A nanobody against Protease II, one mutant at a time

The surface that this nanobody covered on Protease II from Enterobacteriaceae was a stretch of beta strands and their adjoining loops. Tyrosines and valines made up its middle, with polar and charged side chains around the edge. Structures and outcomes alike were computed: each effect was judged from how a structure prediction model rated the interface, and nothing was measured in a lab.

The target sequence, possibly a single domain of the protein: MGGMAITPDNTIMALAEDFLSRRQYGIRFRNLETGNWYPELLDNVEPSFVWANDSWTFYYVRKHPVTLLPYQVWRHAIGTPASQDKLIYEKKTIPITSACIKRPRSTM

The starting nanobody: QVQLVESGGGLVQAGGSLRLSCAASGATSIGIVDTWFRQAPGKEREFVAAVETRSGDTTYLPSVKGRFTISRDNAKNTVYLQMSSLKPEDTAVYYCGGIYLDEDDYGALEAYWGQGTQVTVSS

Predicted starting complex, target first:
């Protein structure tokens, strides 16, 4: 389990787990009033996230797939498909490590 | 670390207006969103308004939409909540909050909030 956060109104839980066994977390959401899980999955995330105070807006961080540095913050509205999430911030450095990393990561 | 300080609260008659301010200091992290929330005695805290620092997109509690306006002055690193057509139901302690990205801590998102400012709307 990579982390958990509950909405300020205590109605929704976000749970980050390493579903792929590759240290690539996914986030699922559970309605605590009904016990049901929301259908969406936020994939390829860092286990660093926070609920907005409106209890339906969720901010999370995505890692750059090559450098593994945090490079994007996204906004998710609970109960909507992850494909509708909005990019809120992106680090605007040229990825020098992308030009240097043509080799597979370590022993791969 | 980020410190947030609210000001502008007070006593006002129903139908009146107030402008709350929230000054941010000590920030070495990337600001993502600024938020106002409120809490009345015996009630759970309630979201009021948010503005995203880059897009300028705003979100409002439905009961305050059209009466309250959130805005940001980037030069002063200050967030405002302009409140109009105030009702006794708006009486609460108002807190500003912010969500910040700490790039040095593997992209940690952290929420900060201030100590609050009292708003009292008399009927």
């Amino acid at each position: 389990m990579g982390g958990m956060a509950i909405t300020p109104d205590n109605t929704i839980m976000a749970l980050a787990e390493d579903f792929l066994s590759r240290r690539q977390y996914g986030i699922r959401f559970r309605n605590l009033e009904t016990g049901n899980w929301y259908p969406e999955l936020l994939d390829n995330v860092e286990p660093s996230f926070v609920w907005a105070n409106d209890s339906w807006t969720f901010y999370y961080v995505r890692k750059h797939p090559v450098t593994l540095l945090p490079y994007q913050v996204w906004r998710h509205a609970i109960g909507t498909p992850a494909s509708q999430d909005k990019l809120i911030y992106e680090k605007k450095t040229i990825p020098i490590t992308s030009a240097c990393i043509k080799r597979p990561r370590s022993t791969m | 670390q980020v410190q947030l300080v609210e000001s502008g609260g007070g006593l006002v008659q129903a139908g009146g207006s107030l402008r709350l301010s929230c000054a941010a200091s000590g920030a070495t992290s990337i600001g993502i969103v600024d938020t106002w929330f409120r809490q009345a005695p015996g009630k759970e805290r309630e979201f009021v308004a948010a503005v995203e620092t880059r897009s300028g997109d705003t979100t409002y509690l439905p009961s305050v939409k059209g009466r309250f306006t959130i805005s940001r002055d980037n030069a002063k690193n200050t967030v405002y909540l302009q409140m109009s057509s105030l009702k006794p139901e708006d009486t609460a302690v108002y807190y500003c909050g912010g969500i910040y990205l700490d790039e040095d801590d593997y992209g940690a998102l952290e929420a900060y909030w201030g100590q609050g400012t009292q708003v009292t709307v008399s009927s």

Residues are numbered sequentially along each chain, without an antibody numbering scheme. At the start, binder I30, I32 and V33 in CDR1 and I99, L101 and L109 in CDR3 lay over a patch including target V50, Y59, V73 and Y89. In CDR2, E52 and D57 formed salt bridges with target R75. A script chose the changes, all in the binder, and each mutant was compared with its parent, the best design up to that point.

The first mutant, T53->S + D57->S + G107->D, scored about level with the parent. In CDR2, T53 had made no steady contact, while D57 had paired with target R75 and K86. In CDR3, the backbone of G107 had hydrogen-bonded to target S48. Serine cannot form a salt bridge, but the mutant could not be placed reliably, so the tie went unexplained.

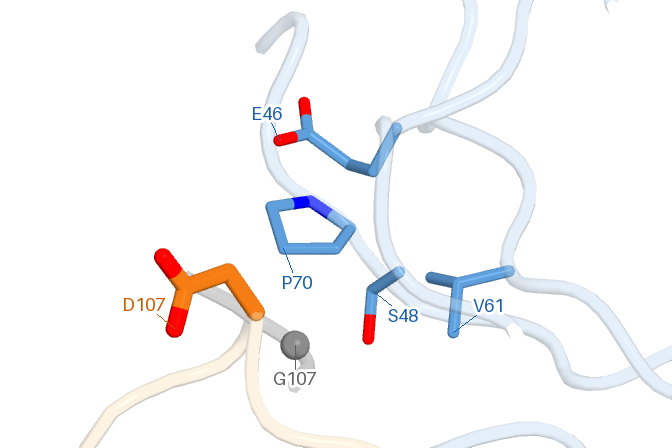
G107->D beside target E46, S48, V61 and P70, with the old side chain gray, the new one orange and target residues blue. Only one of the repeated predictions is pictured each time, with dashes for its possible hydrogen bonds; some don't hold up in repeat predictions, and the text doesn't count them.

L109->M left predicted binding essentially unchanged. Leucine had rested on target V50, Y59, Y60, V61 and V73, with a backbone hydrogen bond to S48. Methionine kept that bond and traded V61 and V73 for F49, apparently an even exchange between two flexible, nonpolar side chains.

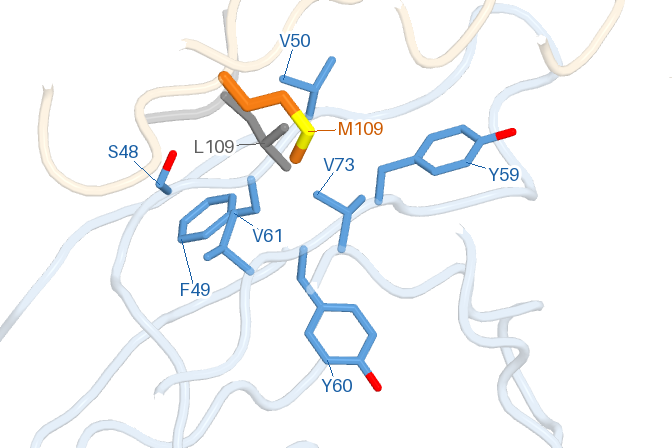
L109->M among target S48, F49, V50, Y59, Y60, V61 and V73.

With E52->R, predicted binding was weaker. The glutamate had hydrogen-bonded to target Y59 as well as pairing with R75. No dependable pose emerged, but a positive charge facing the target's own arginine would plausibly turn attraction into repulsion.

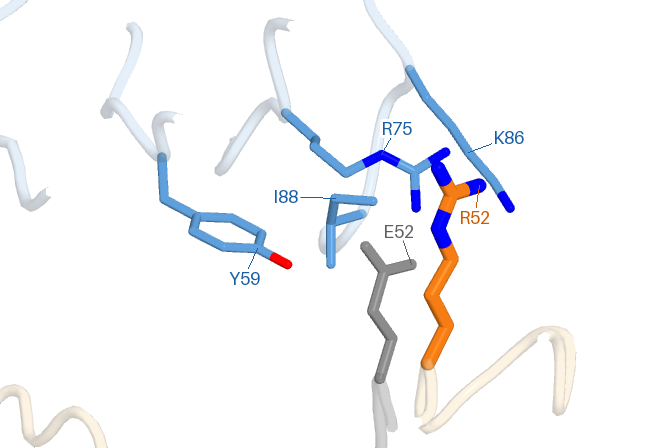
E52->R laid onto the parent's pose, near target Y59, R75, K86 and I88.

E103->A made no appreciable difference to the prediction. This CDR3 glutamate had hydrogen-bonded to target Y89, whereas alanine made no lasting contact. The bond seemed dispensable, as is common where water can take the partner's place.

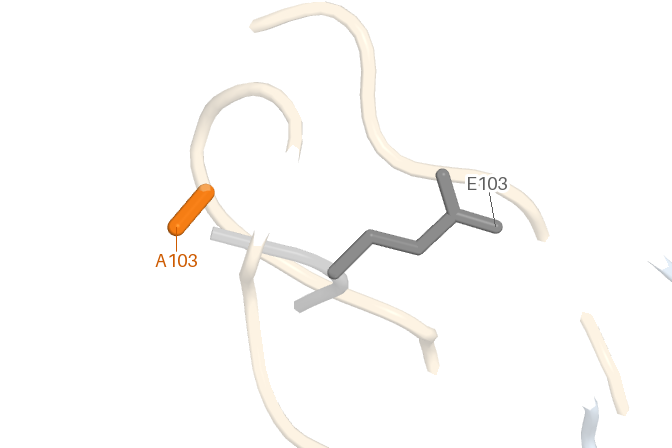
E103->A with the parent laid onto the new pose and no target residue close enough to draw.

The CDR3 mutant I99->S + L109->F + A111->E gave a predicted loss. I99 had sat against target V50 and Y59, L109 had covered the neighboring nonpolar patch, and A111 had grazed V50. Putting a hydroxyl and a charge beside greasy surface may have been costly, but the pose was uncertain and the three changes could not be separated.

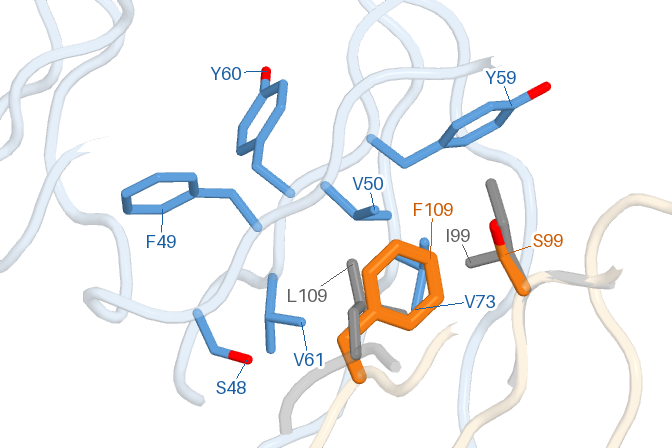
L109->F and I99->S laid onto the parent's pose, near target V50, Y59, V61 and V73.

I32->V + E52->L + A111->T scored below the parent. I32 had spanned target Y59, V73 and Y89, and valine offers less reach. Leucine at 52 could supply neither the hydrogen bond nor the salt bridge, while threonine enlarged a residue that had only skimmed target V50. Lacking a trustworthy pose, these remained possible causes.

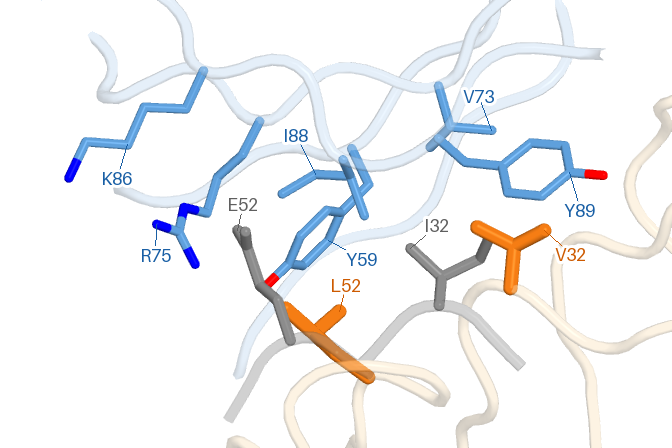
E52->L and I32->V near target Y59, V73, R75 and Y89.

For Y106->I, predicted binding held steady. The CDR3 tyrosine had only brushed target P70, and isoleucine settled against P70 and Y71. Meanwhile binder L101 lost target V73, L109 lost Y60 and E103 lost its hydrogen bond, which may have offset the new packing.

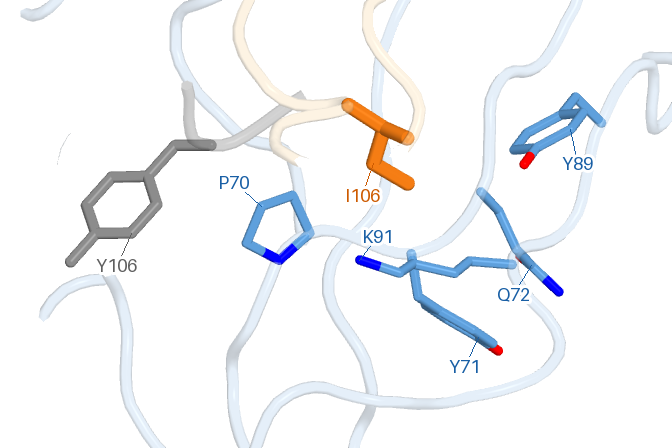
Y106->I with the parent laid onto the new pose, near target P70, Y71 and Y89.

E52->Y + E103->W + L109->H was predicted to diminish binding. It removed the acid facing target R75, put a large ring where E103 had bonded to target Y89, and placed a polar ring on the nonpolar patch under L109. The model found no convincing pose. Losing E103 alone had been harmless, though that said little about adding tryptophan's bulk.

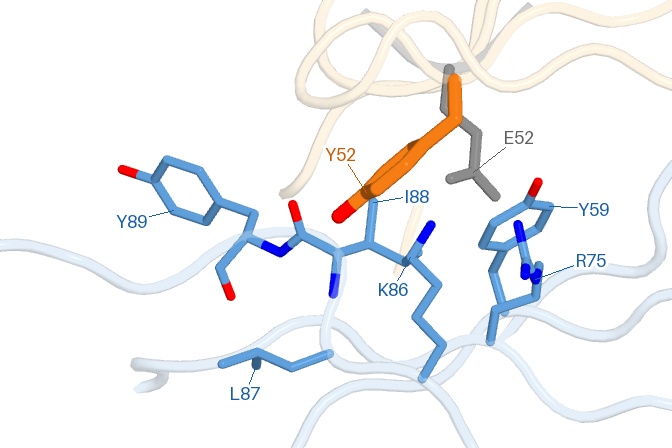
E52->Y laid onto the parent's pose, near target Y59, R75, K86 and Y89.

Y106->L scored roughly the same as the parent. Leucine reached target P70, Y71 and Y89, considerably more than tyrosine had. As with isoleucine, extra contact from this position brought no predicted benefit, and the contacts alone did not reveal why.

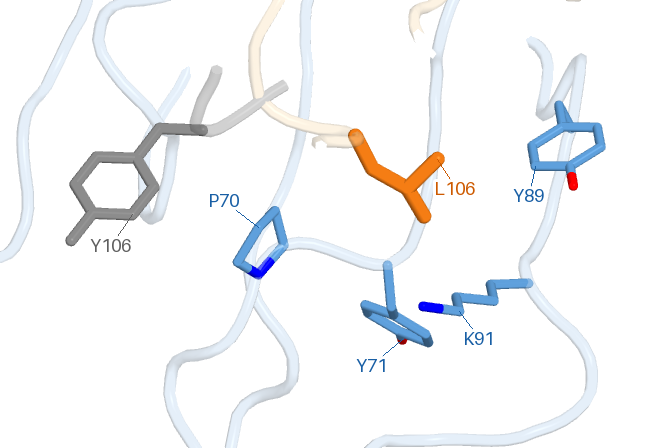
Y106->L with the parent laid onto the new pose, near target P70, Y71, Y89 and K91.

I32->Q + I99->T + L109->R led to weaker predicted binding. All three original residues had lain against target Y59 and nearby valines, and all became polar or charged. Burying such groups without partners is expensive, a likely explanation although no pose was reliable. The starting design was still the parent.

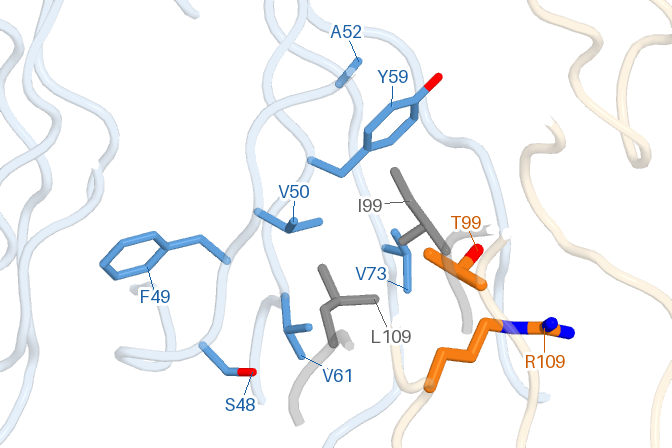
L109->R and I99->T laid onto the parent's pose, near target V50, Y59, V61 and V73.

D57->S + D105->Y + L109->F produced a large predicted gain and became the new parent. The binder shifted on the target. F109 left leucine's contacts with target S48, V50, Y59 and Y60 and lay against V61, P70, Y71, V73, Y89 and K91, a hydrophobic and aromatic site well suited to a flat ring. In CDR3, D105 had made no steady contact, but Y105 reached target L69, T93 and I94 and formed a backbone hydrogen bond to K91. S57 gave up both salt bridges and only grazed target R75.

This mutant alone could not apportion the credit. L109->F had already appeared in a weaker-scoring mutant and D57->S in a neutral one, so the accompanying changes evidently mattered.

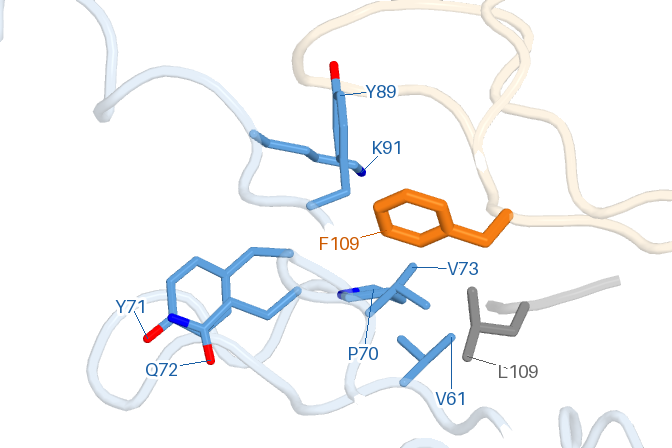
L109->F with the parent laid onto the new pose, among target V61, P70, Y71, V73, Y89 and K91.

V33->I + T35->H + F109->Y scored far below this new parent. In CDR1, I33 kept valine's contact with target Y59, while H35 exchanged threonine's hydrogen bond to target N53 for packing on W51. Y109 stayed in much the same site and gained a hydrogen bond to the backbone of target Y71. However, the pose moved, and binder Y105 and G107 both lost their backbone bonds to target K91. That loosening may explain the drop, though no single change could be blamed.

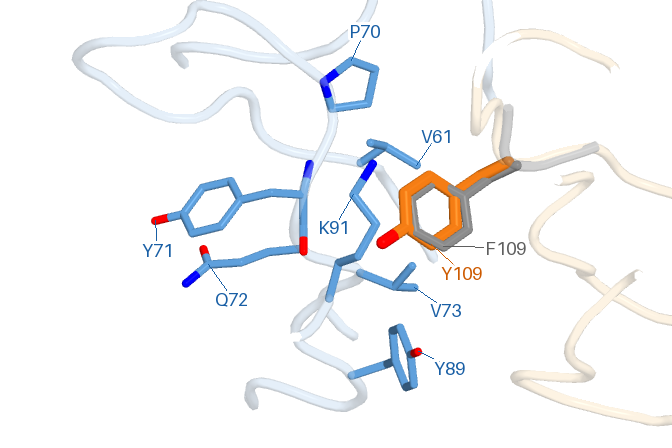
F109->Y among target V61, P70, Y71, V73, Y89 and K91.

F109->T was predicted to diminish binding sharply. Of the ring's contacts, threonine retained only target V61, and binder Y105 again lost its bond to target K91. This single change suggested that a large side chain at 109 both filled the site and steadied the neighboring stretch of CDR3.

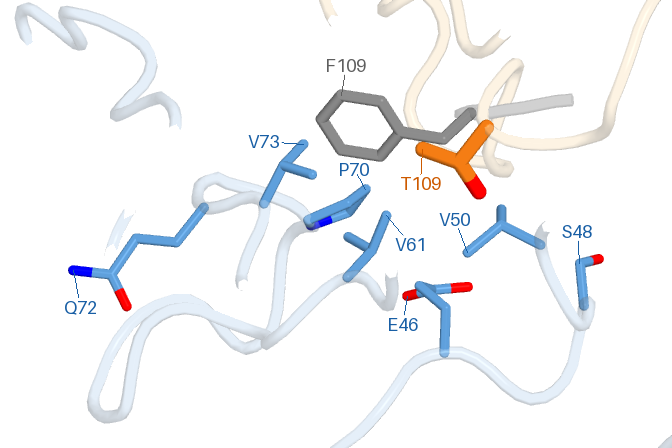
F109->T near target V61, P70, Q72 and V73.

V33->M made predicted binding stronger, and this mutant took over as parent. Valine had touched only target Y59, whereas methionine reached W51 as well. Its longer, flexible, sulfur-containing side chain suits aromatic faces, and bridging two of them probably outweighed the lost contact between binder F47 and target D54.

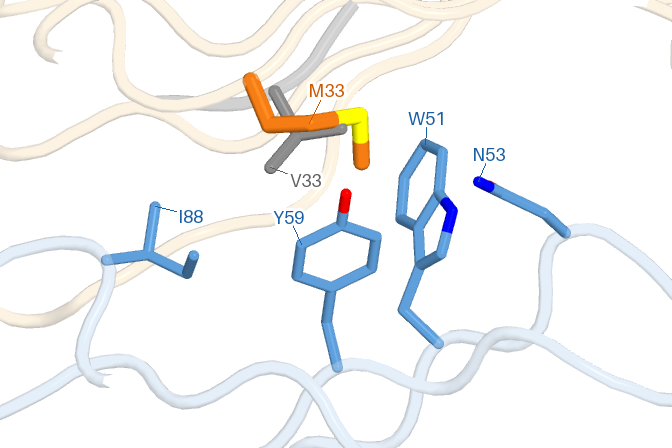
V33->M near target W51, N53, Y59 and I88.

E52->D brought a large predicted loss. In the parent, glutamate had hydrogen-bonded to target Y59, paired with R75 and rested against I88. Aspartate keeps the charge but is one carbon shorter. The mutant had no dependable pose, yet the result implied that reach mattered here as well as charge.

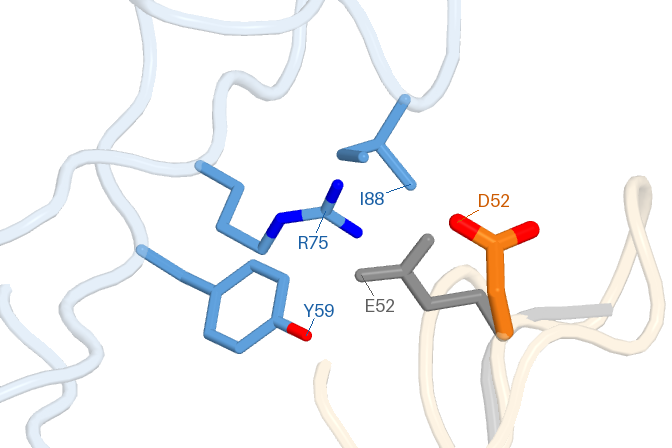
E52->D laid onto the parent's pose, near target Y59, R75 and I88.

With T35->R + E52->Y + Y112->W, predicted binding was much weaker. T35 had sat against target W51, which Y112 in CDR3 had just touched, and both became bulkier. Crowding was possible, though the placement was too uncertain to show it. Losing the glutamate was also a suspect, since every mutant lacking E52 had scored below its parent.

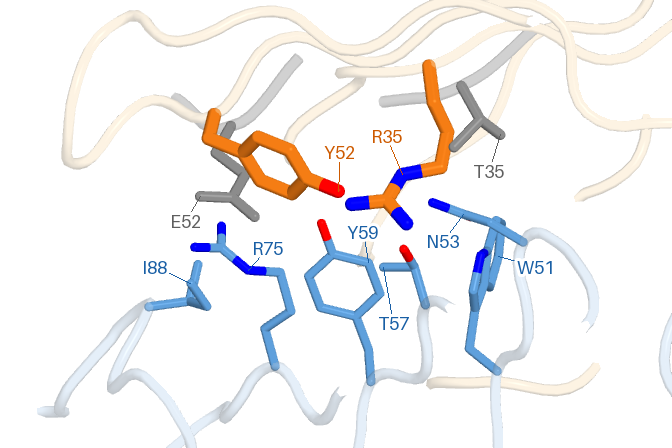
E52->Y and T35->R laid onto the parent's pose, near target W51, N53, Y59 and R75.

F109->L, which restored the starting residue, scored far below the parent. The pose shifted, and leucine returned to target S48, Y59 and Y60, keeping V61 and V73 but abandoning P70, Y71, Q72, Y89 and K91. Binder M33 lost target W51, and framework E44 lost target D9 and N10. Hydrophobicity alone was evidently insufficient, and the ring appeared to hold the whole binder in its newer position.

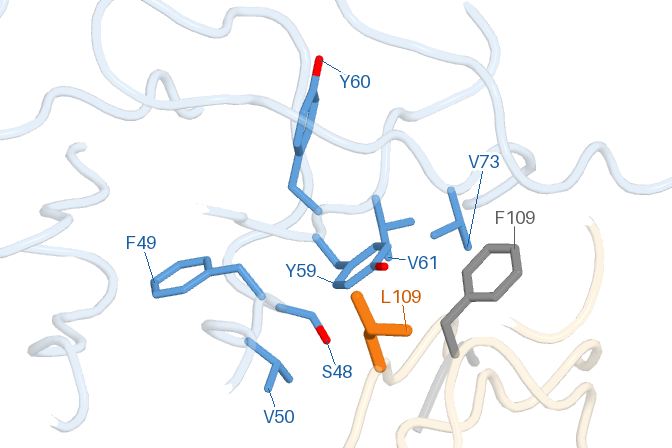
F109->L near target S48, Y59, Y60, V61 and V73.

The best design overall carried V33->M + D57->S + D105->Y + L109->F. It scored far above the start, and its interface was modelled with confidence.

The final sequence: QVQLVESGGGLVQAGGSLRLSCAASGATSIGIMDTWFRQAPGKEREFVAAVETRSGSTTYLPSVKGRFTISRDNAKNTVYLQMSSLKPEDTAVYYCGGIYLDEDYYGAFEAYWGQGTQVTVSS

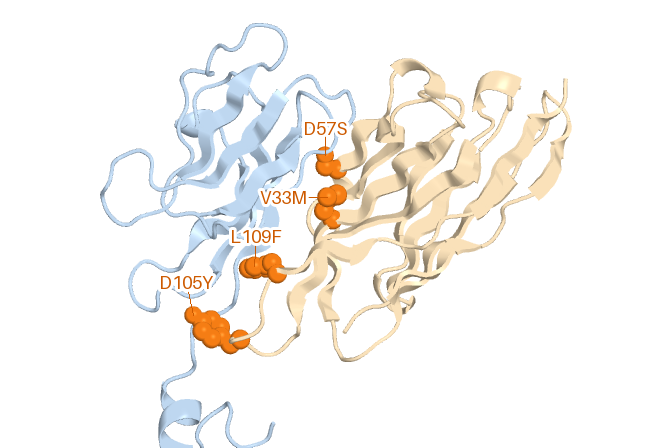
The final complex, with the target pale blue, the binder pale orange and side chains that differ from the start as orange spheres.

Against this target, the predictions favored phenylalanine at binder position 109, filling the site formed by target V61, P70, Y71, V73, Y89 and K91. They favored glutamate at 52, with the charge and length to engage target R75 and Y59, and methionine at 33, spanning target W51 and Y59. These three had the support of single changes. Tyrosine at 105, lying along target K92, T93 and I94 with its backbone bonded to K91, belonged to the best design but was never tested alone. The case for nonpolar I32 and I99 likewise rested on combined changes.

The predictions argued against smaller side chains in place of F109, against shortening E52 or reversing its charge, and, less directly, against polar residues over the target's tyrosines and valines. Positions 103 and 106 tolerated the single changes tried in the starting design, and the salt bridges of D57 appeared expendable.